A largely helical surface that mixes greasy side chains with charged and polar ones poses an awkward problem: a binder has to cover the hydrocarbon without stripping water from polar groups that it cannot pair. Here that surface belongs to a Mycobacterium protein annotated as tryptophanase, possibly a single domain of it, and the binder is a 122-residue nanobody.

Target sequence: MIDPPFISDADMAWSLIDAIKPCLTDYERTVAFVELGCGDGYLVIQRILTALVSTPSALPMAILAKLSRWLNGYAGSPEEPQLRMMLALICLRRCEARSRND

Starting nanobody: EVQLVESGGGLVQAGGSLRLFCAASGFTVSNAIVAWLRQAPGKRREWVAMILTRGYTEYADSVKDRFTISRDNAKNTVSLQMNSLKPEDTAIYFCAANKLDSRGRLSFNAHWGQGTQVTVSS

The predicted pose of the binder on its target:
């Protein structure tokens, strides 16, 4: 099988926005749209991940898997260590929340 | 005031083992995420392993099952046990840390050590 294609910042940002769309105000959606239109998809992703670290939510497993694939495109970048730390913490806190609901 | 100091690097033959240490000051390693990264000559820096609060660990696929990250709260250190070393593991190894605040939030700025050289000869 061929490896999956590279996931762009814009594609990842839209996937995140769609996943949390019911929780966004009209203003927040407008800001995200403007940032994406300016080519600032990374800033949208960073803002959402920072919020998820602080207030964990039940992201679908498919979105978490997509985040992991997207992060592989940052291999070797200065941003990668912080991004991996944030994603790992989001996943851990999601798992901890599910354990309490058992 | 946060400092990270790596040690334990050196020359080792392929198939051998080495243990790296990351000594922290200015924060408690149990209240931080600590990671090891490495940079081989002429290559980009890559992540190797991380340990979160509560002891959860993750590893890069290239080192999984050969490397083990652990934390010693009494010495305020994080270590990386490296087994079955290969020449491709030759790199400068850095530790990096992010402290969690009282609300469980990560800072945006990771703190870095100066690195320790690991050389694996064939």
């Amino acid at each position: 099988m061929i490896d999956p294609p590279f996931i762009s910042d814009a594609d990842m940002a839209w996937s995140l926005i769609d996943a949390i769309k019911p929780c966004l105000t009209d203003y927040e959606r407008t800001v995200a749209f403007v940032e994406l239109g300016c080519g600032d998809g990374y800033l949208v992703i960073q803002r959402i991940l920072t919020a998820l670290v602080s207030t964990p939510s039940a992201l679908p497993m498919a979105i978490l898997a997509k985040l992991s694939r997207w992060l592989n495109g940052y291999a070797g970048s200065p941003e990668e260590p912080q991004l991996r730390m944030m994603l790992a913490l989001i996943c851990l806190r999601r798992c901890e929340a599910r354990s309490r609901n058992d | 005031e946060v400092q990270l100091v790596e040690s334990g690097g050196g020359l080792v033959q392929a198939g051998g083992s080495l243990r790296l240490f990351c000594a922290a000051s200015g924060f408690t390693v149990s209240n931080a995420i600590v990671a090891w990264l490495r940079q081989a000559p002429g290559k980009r820096r890559e992540w190797v392993a991380m340990i979160l609060t509560r002891g959860y660990t993750e590893y890069a696929d290239s080192v999984k099952d050969r490397f083990t990250i652990s934390r010693d709260n009494a010495k305020n250190t994080v270590s990386l046990q490296m087994n079955s070393l290969k020449p491709e593991d030759t790199a400068i190894y850095f530790c990096a840390a992010n402290k969690l605040d009282s609300r469980g939030r990560l800072s945006f700025n990771a703190h870095w050590g100066q690195g320790t050289q690991v050389t694996v000869s064939s």

All complexes are computed models, and all binding outcomes are predictions drawn from them, with nothing measured. Numbering runs sequentially along each chain and follows no antibody scheme. Mutations are always in the binder, and each trial is built on and compared with the incumbent, the best design so far.

Trial 1 combines I33P+L52Y+Y56L+G104A across all three CDR loops, and predicted affinity decreases. Neither the starting design nor this variant has a reliable placement on the target, so contacts cannot tell us which mutation matters.

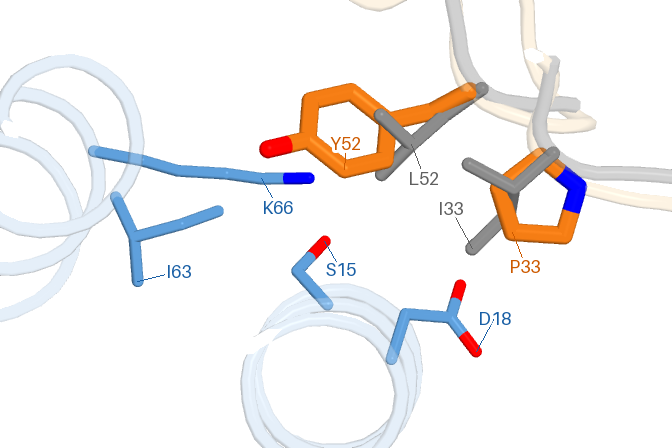
L52Y+I33P in an overlay, with old side chains gray, new ones orange, and target S15, D18, I63 and K66 blue. Each close-up shows one of several predicted models, with close polar atoms joined by dashes; a bond that most other predictions lack is treated as absent in the text.

In trial 2, M50Q in CDR2 is predicted to bind more weakly. A polar amide replaces a thioether of similar reach, but with the docking still uncertain, I cannot say what either one meets.

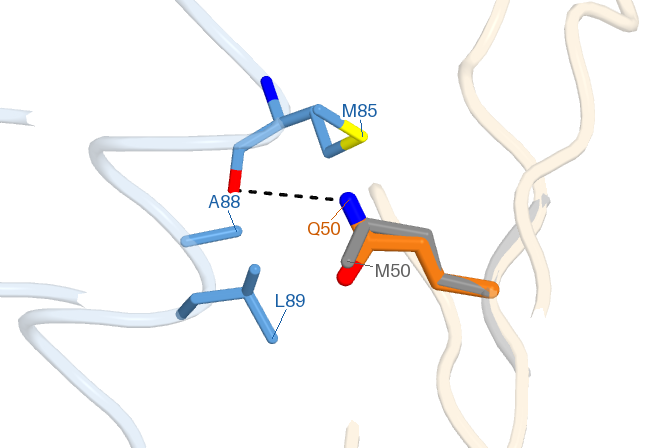
M50Q in an overlay with target M85, A88 and L89.

Y56W, in trial 3, leaves predicted affinity about the same. The larger aromatic ring in CDR2 does not settle the binder's placement, and the starting design stays.

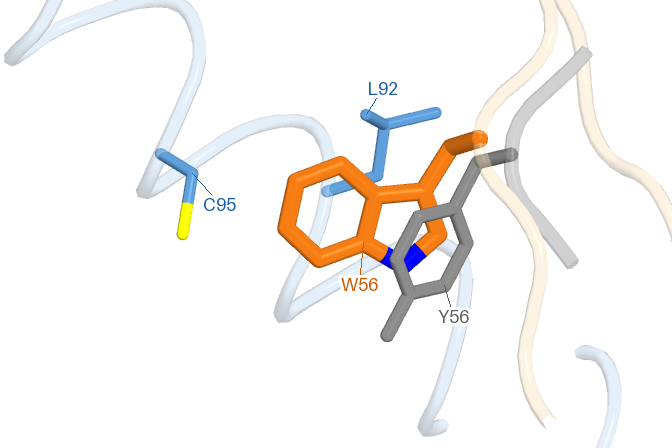
Y56W with target L92 and C95.

Trial 4 makes R54N in CDR2, and predicted affinity falls. A long, positively charged side chain becomes short and neutral, though neither model is firm enough to identify a lost partner.

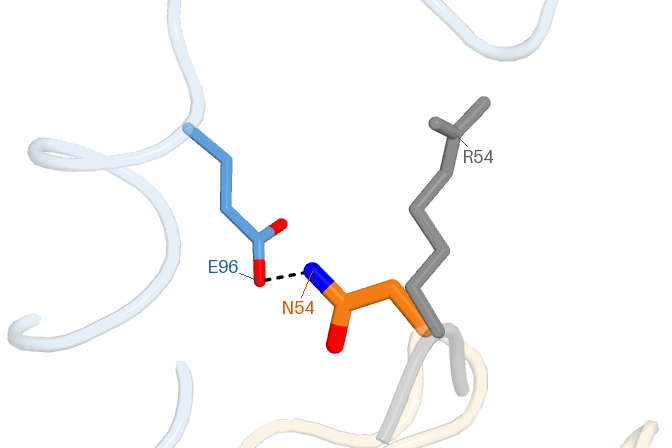
R54N in an overlay with target E96.

With Y56M in trial 5, the nanobody is predicted to bind more weakly. Since tryptophan is tolerated here and methionine less so, the position may prefer a ring, but there are no dependable contacts to support that inference.

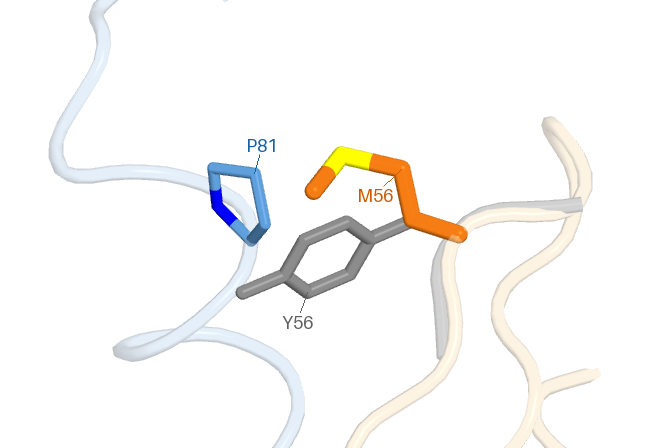
Y56M in an overlay with target P81.

Trial 6 introduces A110P near the end of CDR3, and predicted affinity increases. The binder now takes up a credible position, with P110 just grazing target Q82. So light a contact seems an insufficient explanation. Proline restricts backbone rotation, and it may hold the loop in a shape that suits the target. This variant becomes the incumbent.

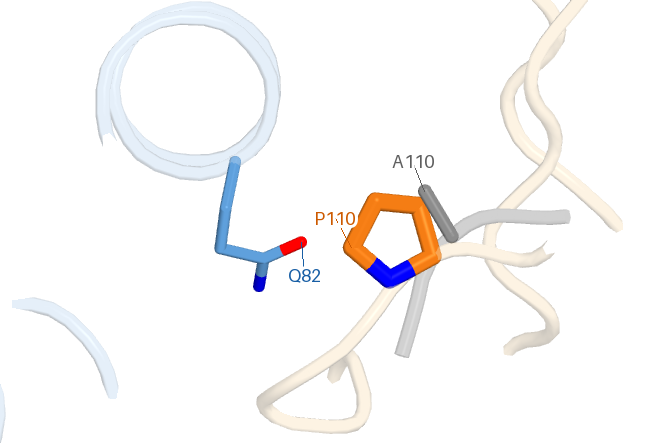
A110P with target Q82.

Trial 7 tests M50Q on this background, and it is predicted to bind far more weakly. The incumbent's M50 lies against target R84, M85 and A88, whereas the glutamine variant has no well-defined docking. Methionine suits the nonpolar parts of those side chains, and in this setting an amide may give up water without enough in return.

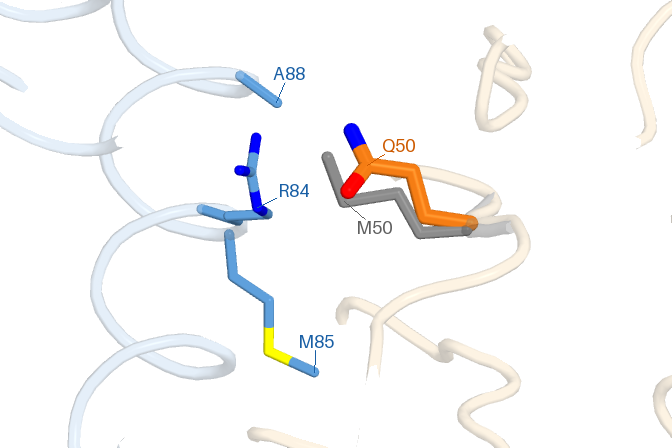
M50Q in an overlay with target R84, M85 and A88.

For trial 8, N109S in CDR3 raises predicted affinity and is carried forward. N109 has no persistent target contact and S109 only brushes target Q82, but the neighbouring P110 now packs against target M85. The benefit may therefore be indirect, with the smaller side chain letting the loop sit closer.

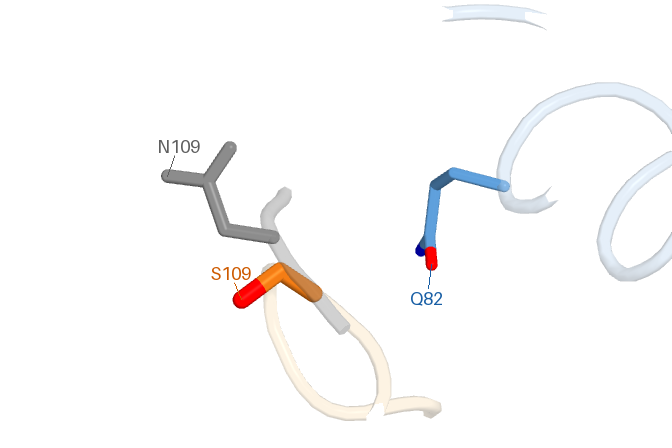
N109S with target Q82.

Trial 9 pairs M50Q+L100I, and predicted affinity drops steeply. Beforehand, M50 rests on target R84, M85 and A88, while L100 in CDR3 skims target L89 and R93. Afterwards the binder cannot be placed reliably. M50Q is the likelier culprit given its behaviour alone, although this trial does not separate the two.

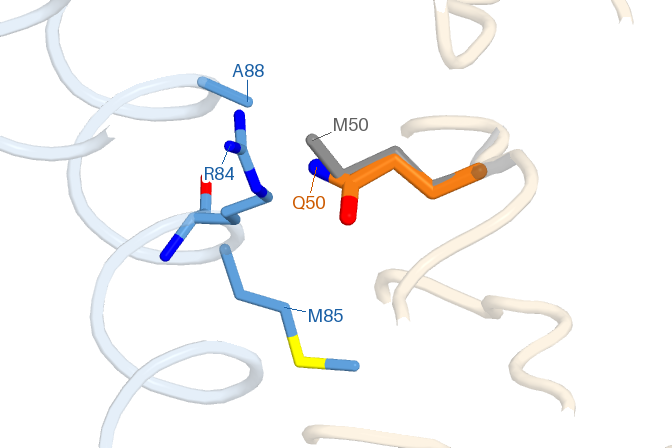
The M50Q mutation in an overlay with target R84, M85 and A88.

In trial 10, L100I+S107G, both in CDR3, is predicted to bind more tightly and becomes the incumbent. I100 packs against target L89, which leucine only grazes, perhaps because branching nearer the backbone puts its bulk in a better place. G107 keeps the backbone hydrogen bond to target Q82, which needs no side chain. Binder R105 loses its packing on target S54, yet the pair comes out ahead, with neither mutation tested alone.

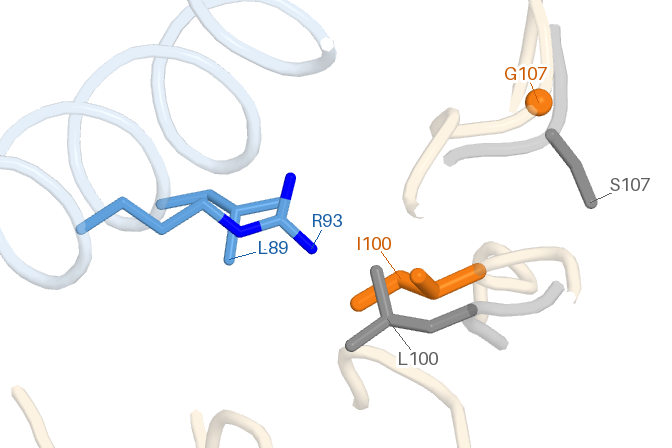
L100I+S107G with target L89 and R93.

Trial 11 makes M50V+L52G in CDR2, with a large decrease in predicted affinity. M50 covers target R84, M85 and A88, and L52 continues along the helix over A88, L89 and L92. Valine is shorter and glycine has no side chain, so together they probably remove much of that cover. No convincing docking remains.

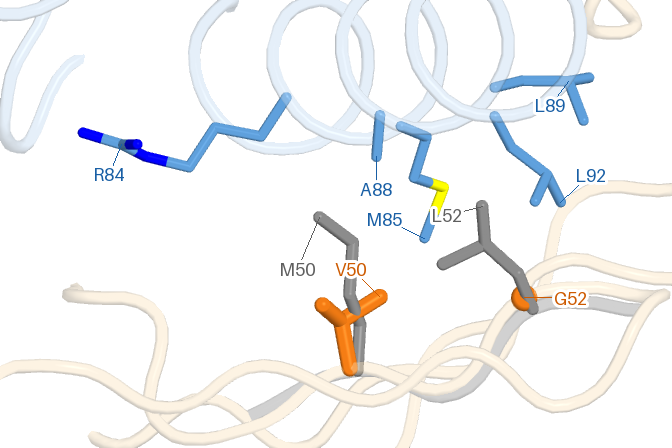
M50V+L52G in an overlay with target R84, M85, A88, L89 and L92.

The CDR3 pair L106V+S109T, in trial 12, is predicted to bind much more weakly. L106 nestles against target M85, M86 and L89, while S109 is at the fringe near target Q82. The variant's placement is uncertain. Valine may fall short of that hydrophobic cluster, though two new beta-branched residues could also distort the loop.

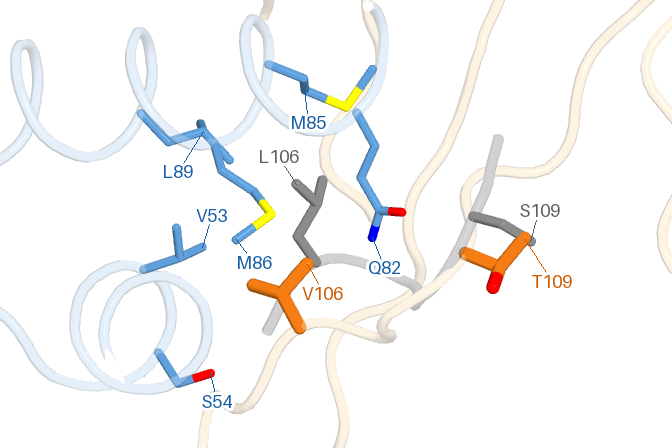
L106V+S109T with target V53, S54, Q82, M85, M86 and L89.

Trial 13 changes CDR1 and CDR3 with I33L+A35V+G104Y+L106K, and predicted affinity decreases sharply. In the incumbent, I33 and L106 both press on target M85 and L89, A35 lightly meets M85, and G104 makes a backbone hydrogen bond to target R93. The variant has no dependable binding mode. A lysine charge facing nonpolar side chains is an obvious suspect, but added bulk at 35 or 104 could contribute.

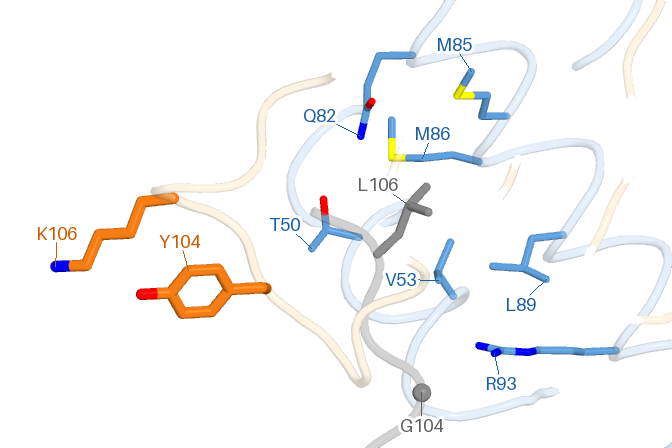
G104Y+L106K in an overlay with target T50, V53, Q82, M85, M86, L89 and R93.

A35G alone, in trial 14, is predicted to bind far more weakly. This CDR1 alanine hardly reaches target M85, yet deleting its methyl group leaves the docking unresolved. The contact does not explain a loss of that size, and I suspect glycine loosens the nanobody's own structure beneath the interface.

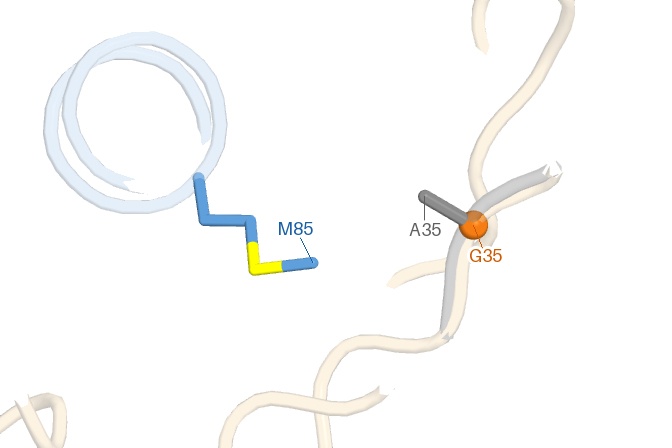
A35G in an overlay with target M85.

Trial 15 spans all three loops with I33V+M50D+R54N+N98A, and predicted affinity decreases. The binder docks differently. V33 keeps target M85 but exchanges L89 for L92, and D50 forms a salt bridge to target R93 in place of methionine's packing. Losing R54 removes a salt bridge to target E96, while A98 packs on target L92 where N98 had hydrogen-bonded to Q82. The new contacts apparently fail to repay the old ones.

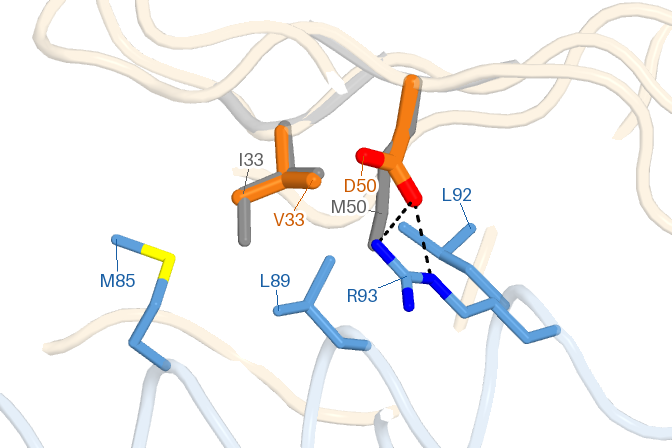
I33V+M50D in an overlay with target M85, L89, L92 and R93.

Trial 16 brings together V29S+M50Q+K99I+F108P, which is predicted to bind more tightly and takes over as incumbent. Q50 gives up methionine's packing on target M85 and A88, but still lies along R84 and now hydrogen-bonds to its backbone. Positions 29 in CDR1 and 99 in CDR3 have no lasting target contact before or after. At 108 in CDR3, a backbone hydrogen bond to target Q82 gives way to a glancing touch.

Every earlier variant containing M50Q lowers predicted affinity, so context evidently matters. The accompanying mutations may adjust the loops so that the amide finds a partner, but none of the four can be credited individually.

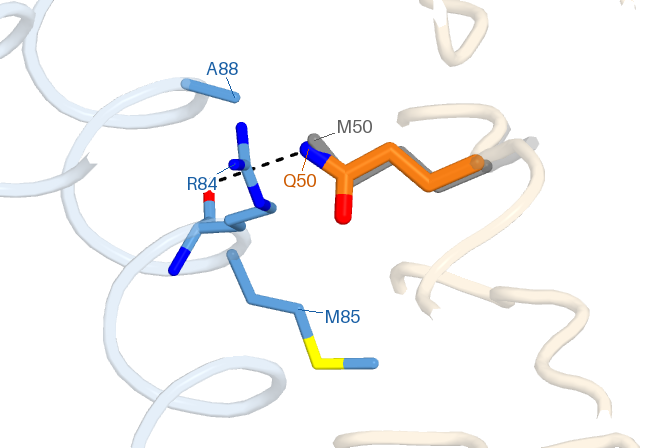
M50Q with target R84, M85 and A88.

In trial 17, T53V in CDR2 leaves predicted affinity essentially unchanged, and the incumbent stays. Threonine and valine have similar shapes and both merely brush target L92, so the hydroxyl seems to matter little at this edge.

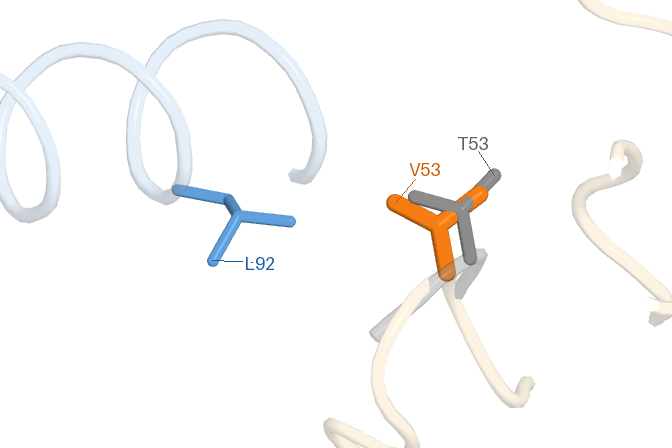
T53V with target L92.

The best design overall is that of trial 16, carrying V29S+M50Q+K99I+L100I+S107G+F108P+N109S+A110P. It is predicted to bind far more tightly than the start, although confidence in its modelled interface is only moderate.

Final nanobody: EVQLVESGGGLVQAGGSLRLFCAASGFTSSNAIVAWLRQAPGKRREWVAQILTRGYTEYADSVKDRFTISRDNAKNTVSLQMNSLKPEDTAIYFCAANIIDSRGRLGPSPHWGQGTQVTVSS

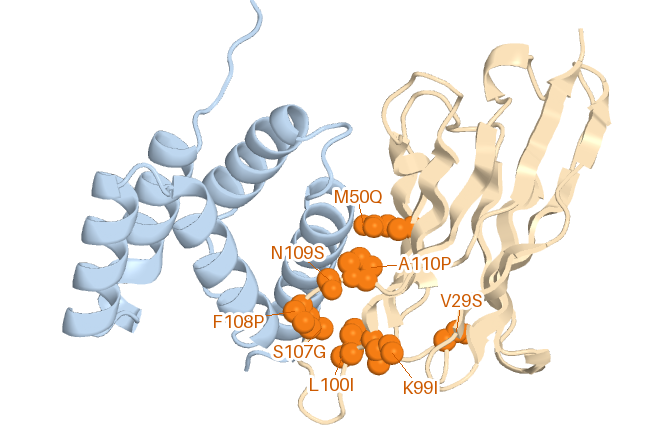
The final complex, with the target pale blue, the binder pale orange, and side chains that differ from the start as orange spheres.

What the predictions favor is hydrophobic cover for the target helix bearing M85, M86, A88, L89 and L92. Binder I33, L52, I100 and L106 supply it with sizeable aliphatic side chains, and P110 extends it over target Q82 and M85. The framework contributes too, though no trial tests it: L37 and W112 meet target P81, W47 meets R84, and R44 meets G76.

Around that core, the models favor paired polar groups. Binder R54 offers a long cation to target E96, the N98 amide and G107 backbone suit target Q82, and the G104 backbone engages target R93. Position 50 takes methionine for packing, or glutamine in the one combination where it is seen bonding to the target backbone. In CDR3, proline at 110 and serine at 109 each raise predicted affinity, plausibly by shaping the loop.

The predictions argue against glycine at 35, asparagine at 54, and glutamine at 50 introduced alone. On the less direct evidence of combined mutations, they also discourage shrinking 50 and 52 together, or replacing L106 with something shorter or charged.